Interviewer: The target is glutaredoxin 1 from Pseudomonadota: MITVYTKDFCPFCVQAKKQLDTMGFEYKEINIEADAKTRNWLIEQGHRTMPQIYHNGKLLVEGGAQGLAKLTEDEIRTLTGEFDFDISMKL

The starting antibody Fv, numbered sequentially along its heavy (HC) and light (LC) chains, is: VH: QVQLQESGGDLVKPGGSLRLSCAASGFSISDYDMNWVRQAPGKGLEWLSSIITIFNMINYADSVKGRFTISRDNAKNSLYLQMNSLRAEDTAVYYCARAELTEDQVLVIDYWGQGTLVTVSS VL: QSALTQPPSASGSPGQSVTISCTGTSSDVEKLRYVSWYQQHPGKAPKLMIYEVSKRPSGVPDRFSGSKSGNTASLTVSGLQAEDEADYFCSSLATATTFVFGGGTKLTVL

Designer: All structures and outcomes here are computed predictions, not measurements.

Interviewer: What happens with HC T53I and LC L93A?

Designer: HC T53 has no stable target contact, while LC L93 rests against target F9. Predicted affinity falls, so the starting design remains the baseline, the best so far. The mutant cannot be placed reliably on the target. Alanine may leave the F9 ring less covered, but either replacement could be responsible.

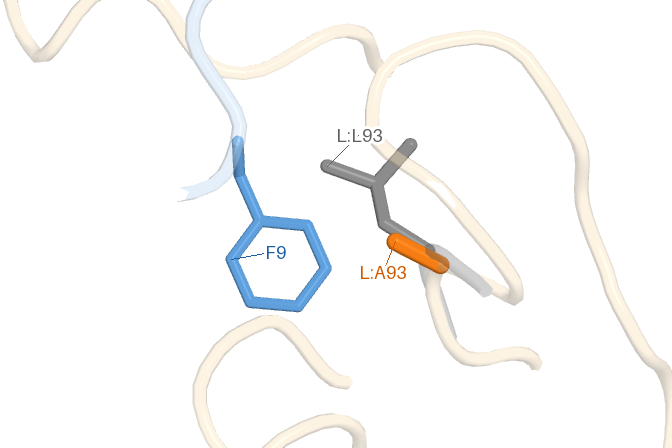
LC L93A beside target F9, with the old side chain gray, the new one orange and the target blue. Each close-up shows one of several predicted models, with close polar atoms joined by dashes; only those that persist from model to model count as bonds in the text.

Interviewer: And LC E30R?

Designer: The glutamate makes no consistent contact. Predicted affinity rises, and this becomes the baseline. Arginine forms a salt bridge with target D8, so the likely gain comes from putting a positive charge in place of a negative one near an acidic patch.

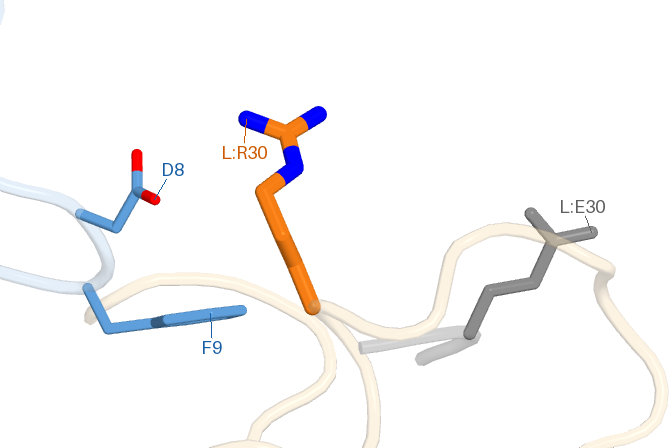
LC E30R with target D8 and F9.

Interviewer: What about HC N56G with LC T95Y?

Designer: HC N56 grazes target K18, and LC T95 grazes target F9. The pair is expected to hurt badly, and no dependable pose emerges. Glycine might loosen its loop, or tyrosine might crowd the interface.

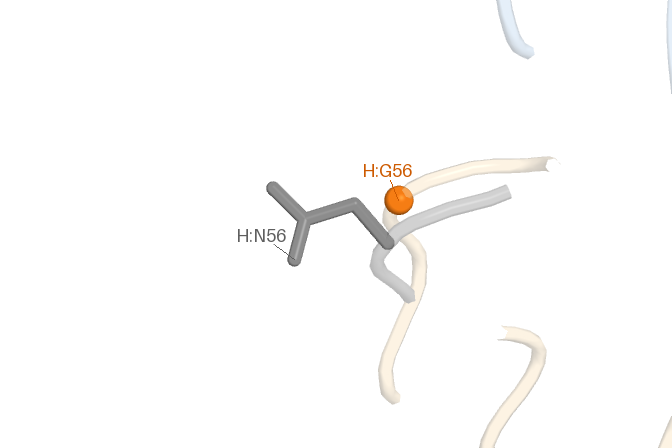
The site of HC N56G.

Interviewer: How does LC Y34F fare with LC A96I?

Designer: Both original residues touch target F9, and LC A96 also meets target C10 and P11. Predicted affinity drops sharply, leaving the placement uncertain. Branched isoleucine may not fit where alanine sits, though losing the tyrosine hydroxyl could also matter.

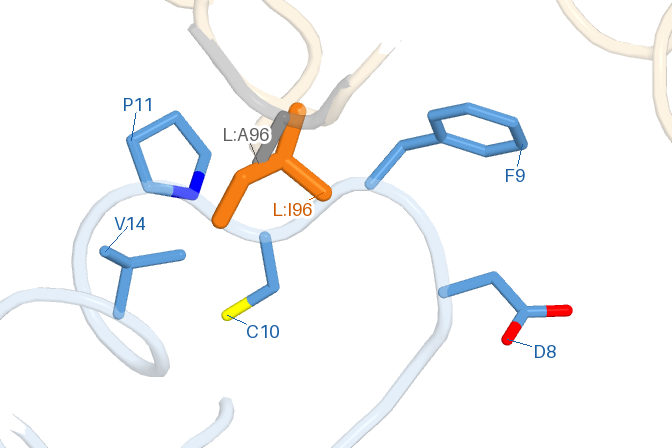
LC A96I among target D8, F9, C10, P11 and V14.

Interviewer: Suppose HC F55V comes with LC K31R?

Designer: HC F55, in CDR-H2, lies against P11, F12 and Q15 on a target helix; LC K31 has no regular partner. The combination is expected to help, and both replacements join the baseline. Valine keeps target P11 and Q15, LC R31 still lacks a partner, and LC R30 now reaches target F9. A compact side chain may suit the helix better, although this mutant cannot separate the two effects.

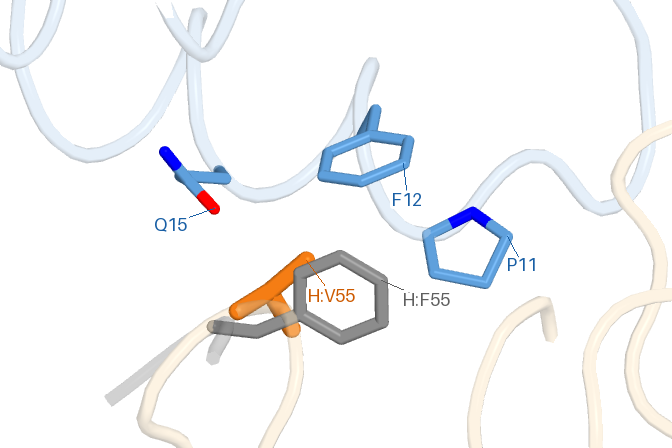
HC F55V against target P11, F12 and Q15.

Interviewer: What of HC V55F with LC L93W?

Designer: HC V55 touches target P11 and Q15, and LC L93 touches target F9. There is a large fall in predicted affinity, with no trustworthy pose. Both replacements add aromatic bulk at existing contacts, so crowding is plausible.

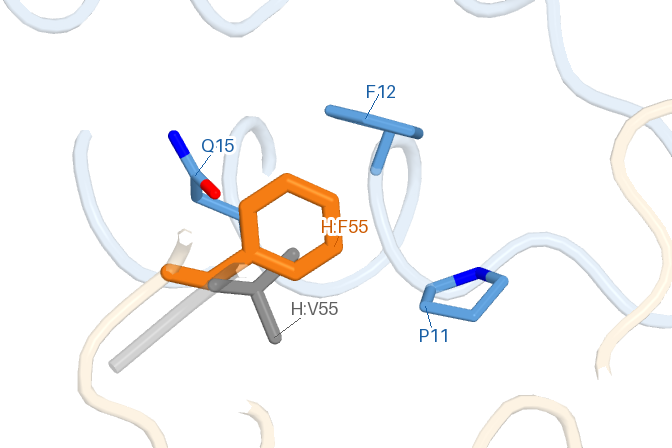
HC V55F near target P11, F12 and Q15.

Interviewer: And HC Q105D with LC L93P?

Designer: HC Q105, in CDR-H3, leans on target T49 and hydrogen-bonds to the backbone of target M50. LC L93 sits against target F9. Predicted affinity rises, and both are carried forward. The aspartate contacts target F12 instead, while proline keeps F9. LC R31 gains target F9 as HC V106 and LC R30 lose their packing there. LC R30 picks up target E33, and LC R33 loses its salt bridge to target D8. The loops may settle into a better overall fit, but neither replacement can take sole credit.

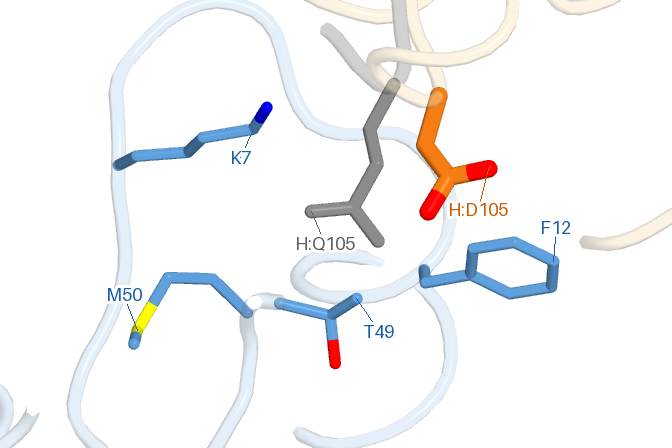
HC Q105D with target K7, F12, T49 and M50.

Interviewer: What does HC V55F do alone?

Designer: In this baseline, valine touches target P11, V14 and Q15 and makes a backbone hydrogen bond to target K18. The replacement is expected to hurt. Phenylalanine keeps only V14 and Q15, which suggests that the smaller residue lets the loop sit more snugly along the helix.

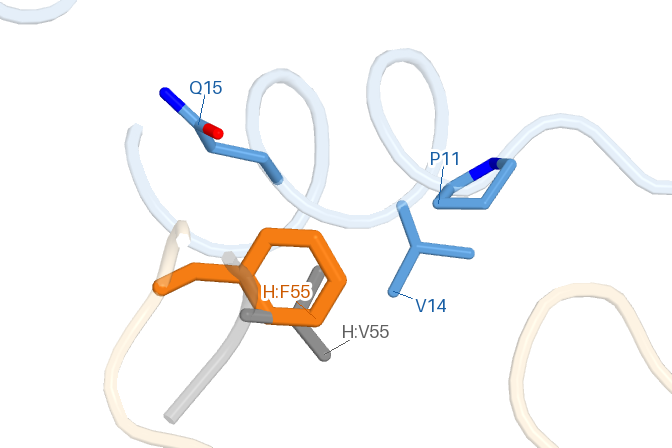
HC V55F beside target P11, V14 and Q15.

Interviewer: And HC V55F together with HC T53I?

Designer: HC V55 has those same helix contacts, while HC T53 has no lasting ones. Predicted affinity falls. Isoleucine finds no partner, and phenylalanine holds only target P11 and Q15. HC D105 shifts from target F12 to T49 and M50, HC V106 regains target F9, and LC R30 loses its packing against target D8 and E33. The phenylalanine could be enough to explain the decline.

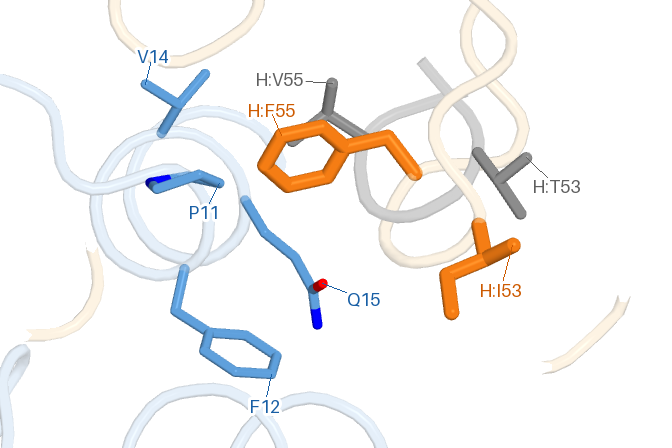
HC V55F and HC T53I with target P11, F12, V14 and Q15.

Interviewer: What if HC S30N accompanies HC V55F?

Designer: HC S30 does not regularly meet the target, whereas HC V55 lines its helix. This pair is also expected to hurt. Asparagine adds no contact, phenylalanine meets target P11, F12 and Q15, and HC M57 picks up target V14. Position 55 again loses its hydrogen bond to target K18, a possible common cause.

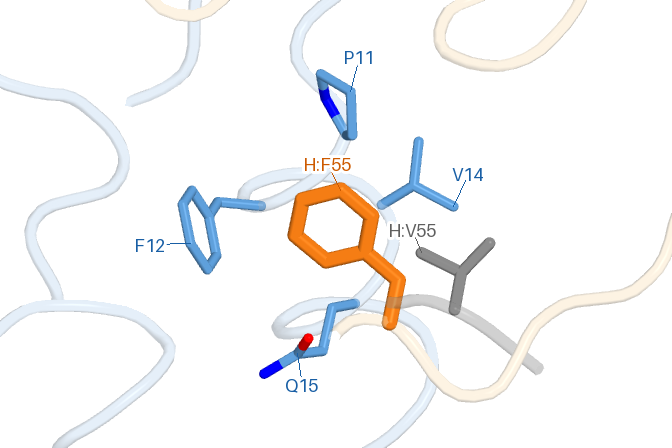
HC V55F alongside target P11, F12, V14 and Q15.

Interviewer: How about HC I54L with HC L107M?

Designer: HC I54 covers target P11 and F12, and HC L107 touches P11 too. Predicted affinity goes down. Both new residues keep the same partners, so the contacts do not explain the loss.

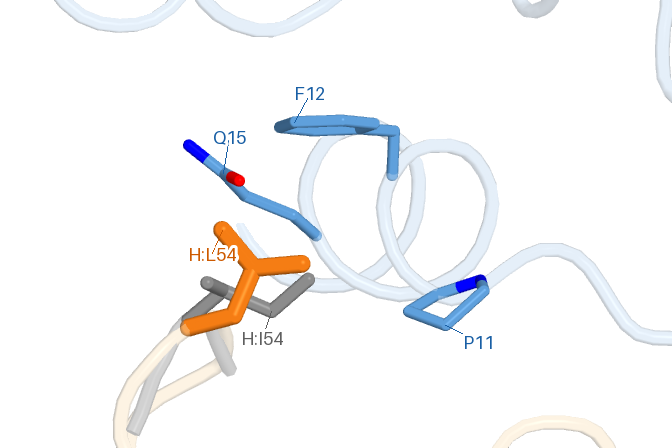
HC I54L near target P11, F12 and Q15.

Interviewer: And HC I54F with LC R30Y?

Designer: HC I54 rests on target P11 and F12. LC R30 lies against target D8 and E33, forming a salt bridge with D8. The mutant is expected to bind more weakly. Phenylalanine keeps the isoleucine's partners and HC M57 gains target V14, but tyrosine trades the acidic pair for target F9. Losing the charge pairing is a likely cost, though the larger HC residue may contribute.

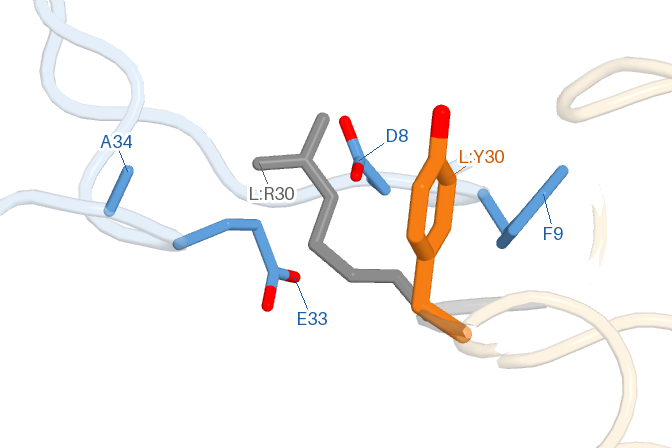
LC R30Y with target D8, F9, E33 and A34.

Interviewer: What comes of HC D105Y with LC A96F?

Designer: HC D105 touches target F12, and LC A96 nestles against target F9, C10 and P11. Predicted affinity falls steeply, and the binding arrangement is unresolved. Either ring could be too large. Both mutants that enlarge LC A96 fare poorly, hinting at tight space, but each carries another replacement.

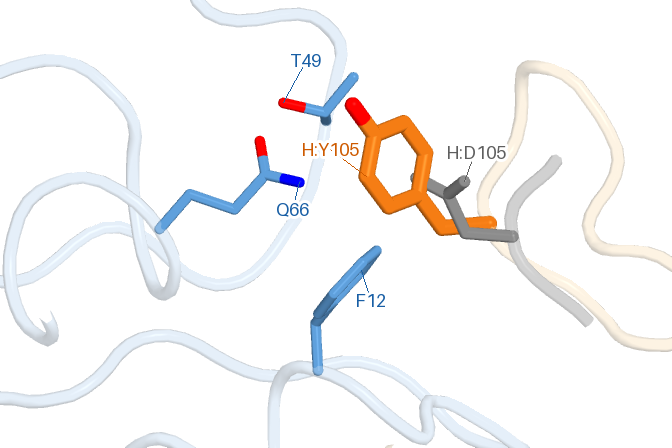
HC D105Y near target F12, T49 and Q66.

Interviewer: What about HC T53I by itself?

Designer: The threonine has no persistent target contact. Predicted affinity is essentially unchanged, and the baseline keeps threonine. Isoleucine makes no stable contact either, which supports blaming HC V55F for the loss when the two are paired.

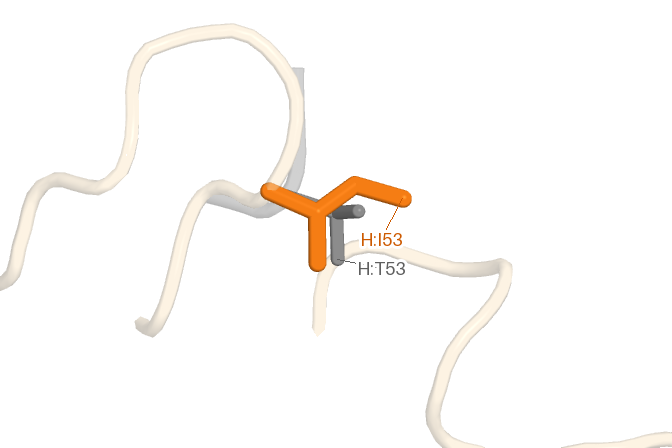
The site of HC T53I.

Interviewer: And HC D104W?

Designer: The aspartate makes a backbone hydrogen bond to target K7. This replacement is expected to hurt greatly. Tryptophan spreads across target K7, I32, I43, R48, T49 and M50, but the hydrogen bond disappears. HC D105 gains target T49 and M50, HC V55 gains target F12, and LC R30 loses target E33. The extra packing apparently cannot make up for the lost bond, or perhaps for removing a negative charge near basic residues.

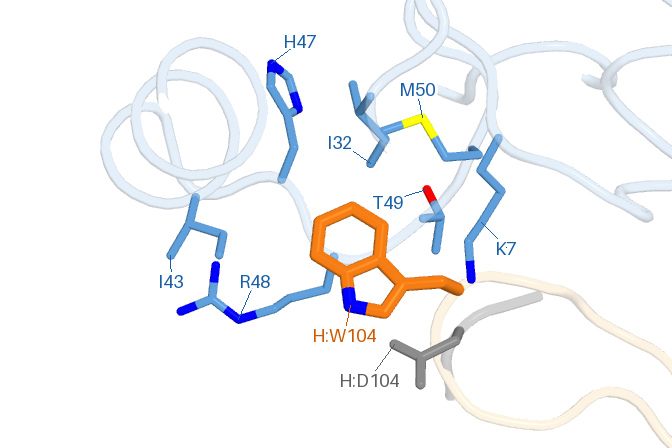
HC D104W among target K7, I32, I43, R48, T49 and M50.

Interviewer: How does HC N56E do with HC L101F?

Designer: HC N56 has a backbone hydrogen bond to target K18, and HC L101 touches target F12. Predicted affinity declines. Glutamate only brushes K18 despite their opposite charges, while phenylalanine reaches target P11 as well as F12. The missing bond or the added bulk could be responsible.

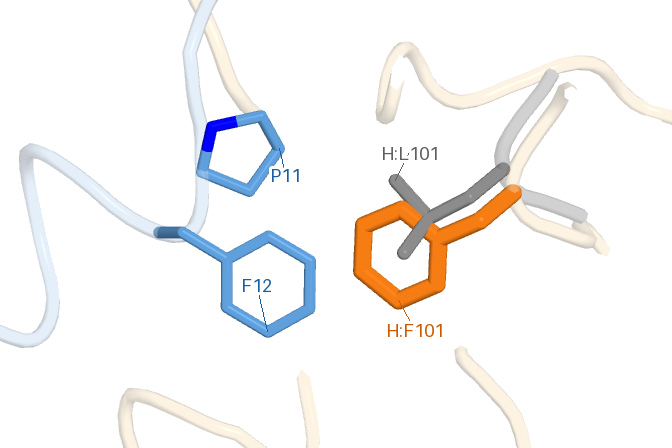
HC L101F against target P11 and F12.

Interviewer: What happens with HC V106W?

Designer: The valine only skims target F9. Predicted affinity falls a long way. Tryptophan presses on target F9 and P11, while LC A96 loses target C10 and P11. The large ring may wedge the light chain away from its own contacts.

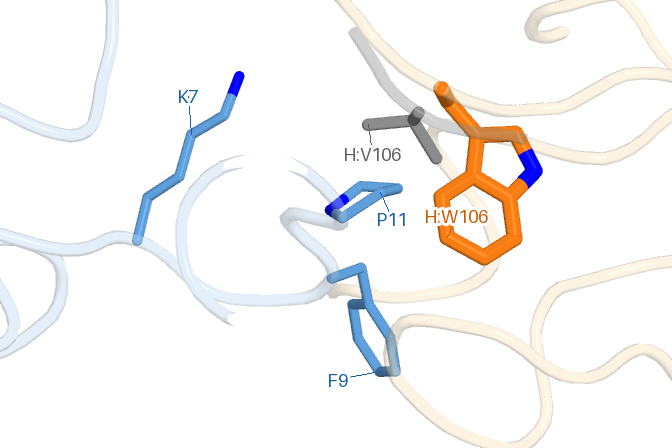
HC V106W with target K7, F9 and P11.

Interviewer: Which design is best overall?

Designer: The one carrying HC F55V and Q105D with LC E30R, K31R and L93P. Its predicted affinity is far above the starting design's, with moderate confidence in the modelled interface. Its sequence is: VH: QVQLQESGGDLVKPGGSLRLSCAASGFSISDYDMNWVRQAPGKGLEWLSSIITIVNMINYADSVKGRFTISRDNAKNSLYLQMNSLRAEDTAVYYCARAELTEDDVLVIDYWGQGTLVTVSS VL: QSALTQPPSASGSPGQSVTISCTGTSSDVRRLRYVSWYQQHPGKAPKLMIYEVSKRPSGVPDRFSGSKSGNTASLTVSGLQAEDEADYFCSSPATATTFVFGGGTKLTVL

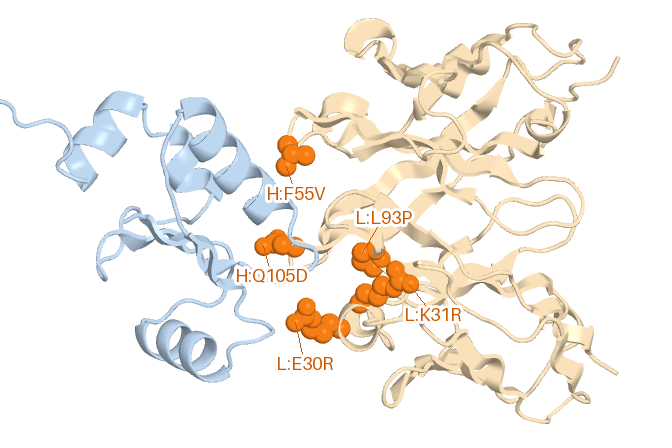
The final complex, with the target pale blue, the binder pale orange and side chains that differ from the start as orange spheres.

Interviewer: So what does this target want from a binder?

Designer: The predictions favor close, mostly hydrophobic packing around target F9, P11 and F12. LC R31, Y34, P93 and A96 surround F9, while HC I54, L101, D105 and L107 cover P11 and F12 between them. Along the target helix, compact valine is preferred to phenylalanine at HC 55.

At the edges, they favor positive charge facing target D8 and E33, supplied by LC R30 and R33. They also favor keeping HC D104 and N56, with their backbone hydrogen bonds to target K7 and K18. HC D105 and LC P93 are supported only as a pair, and LC R31 only alongside HC V55.

The clearest things to avoid are large aromatics at HC 55, 104 and 106, and LC 96 probably needs to stay small. A side chain that touches more of this target can still lower predicted affinity, apparently by disturbing the contacts already there.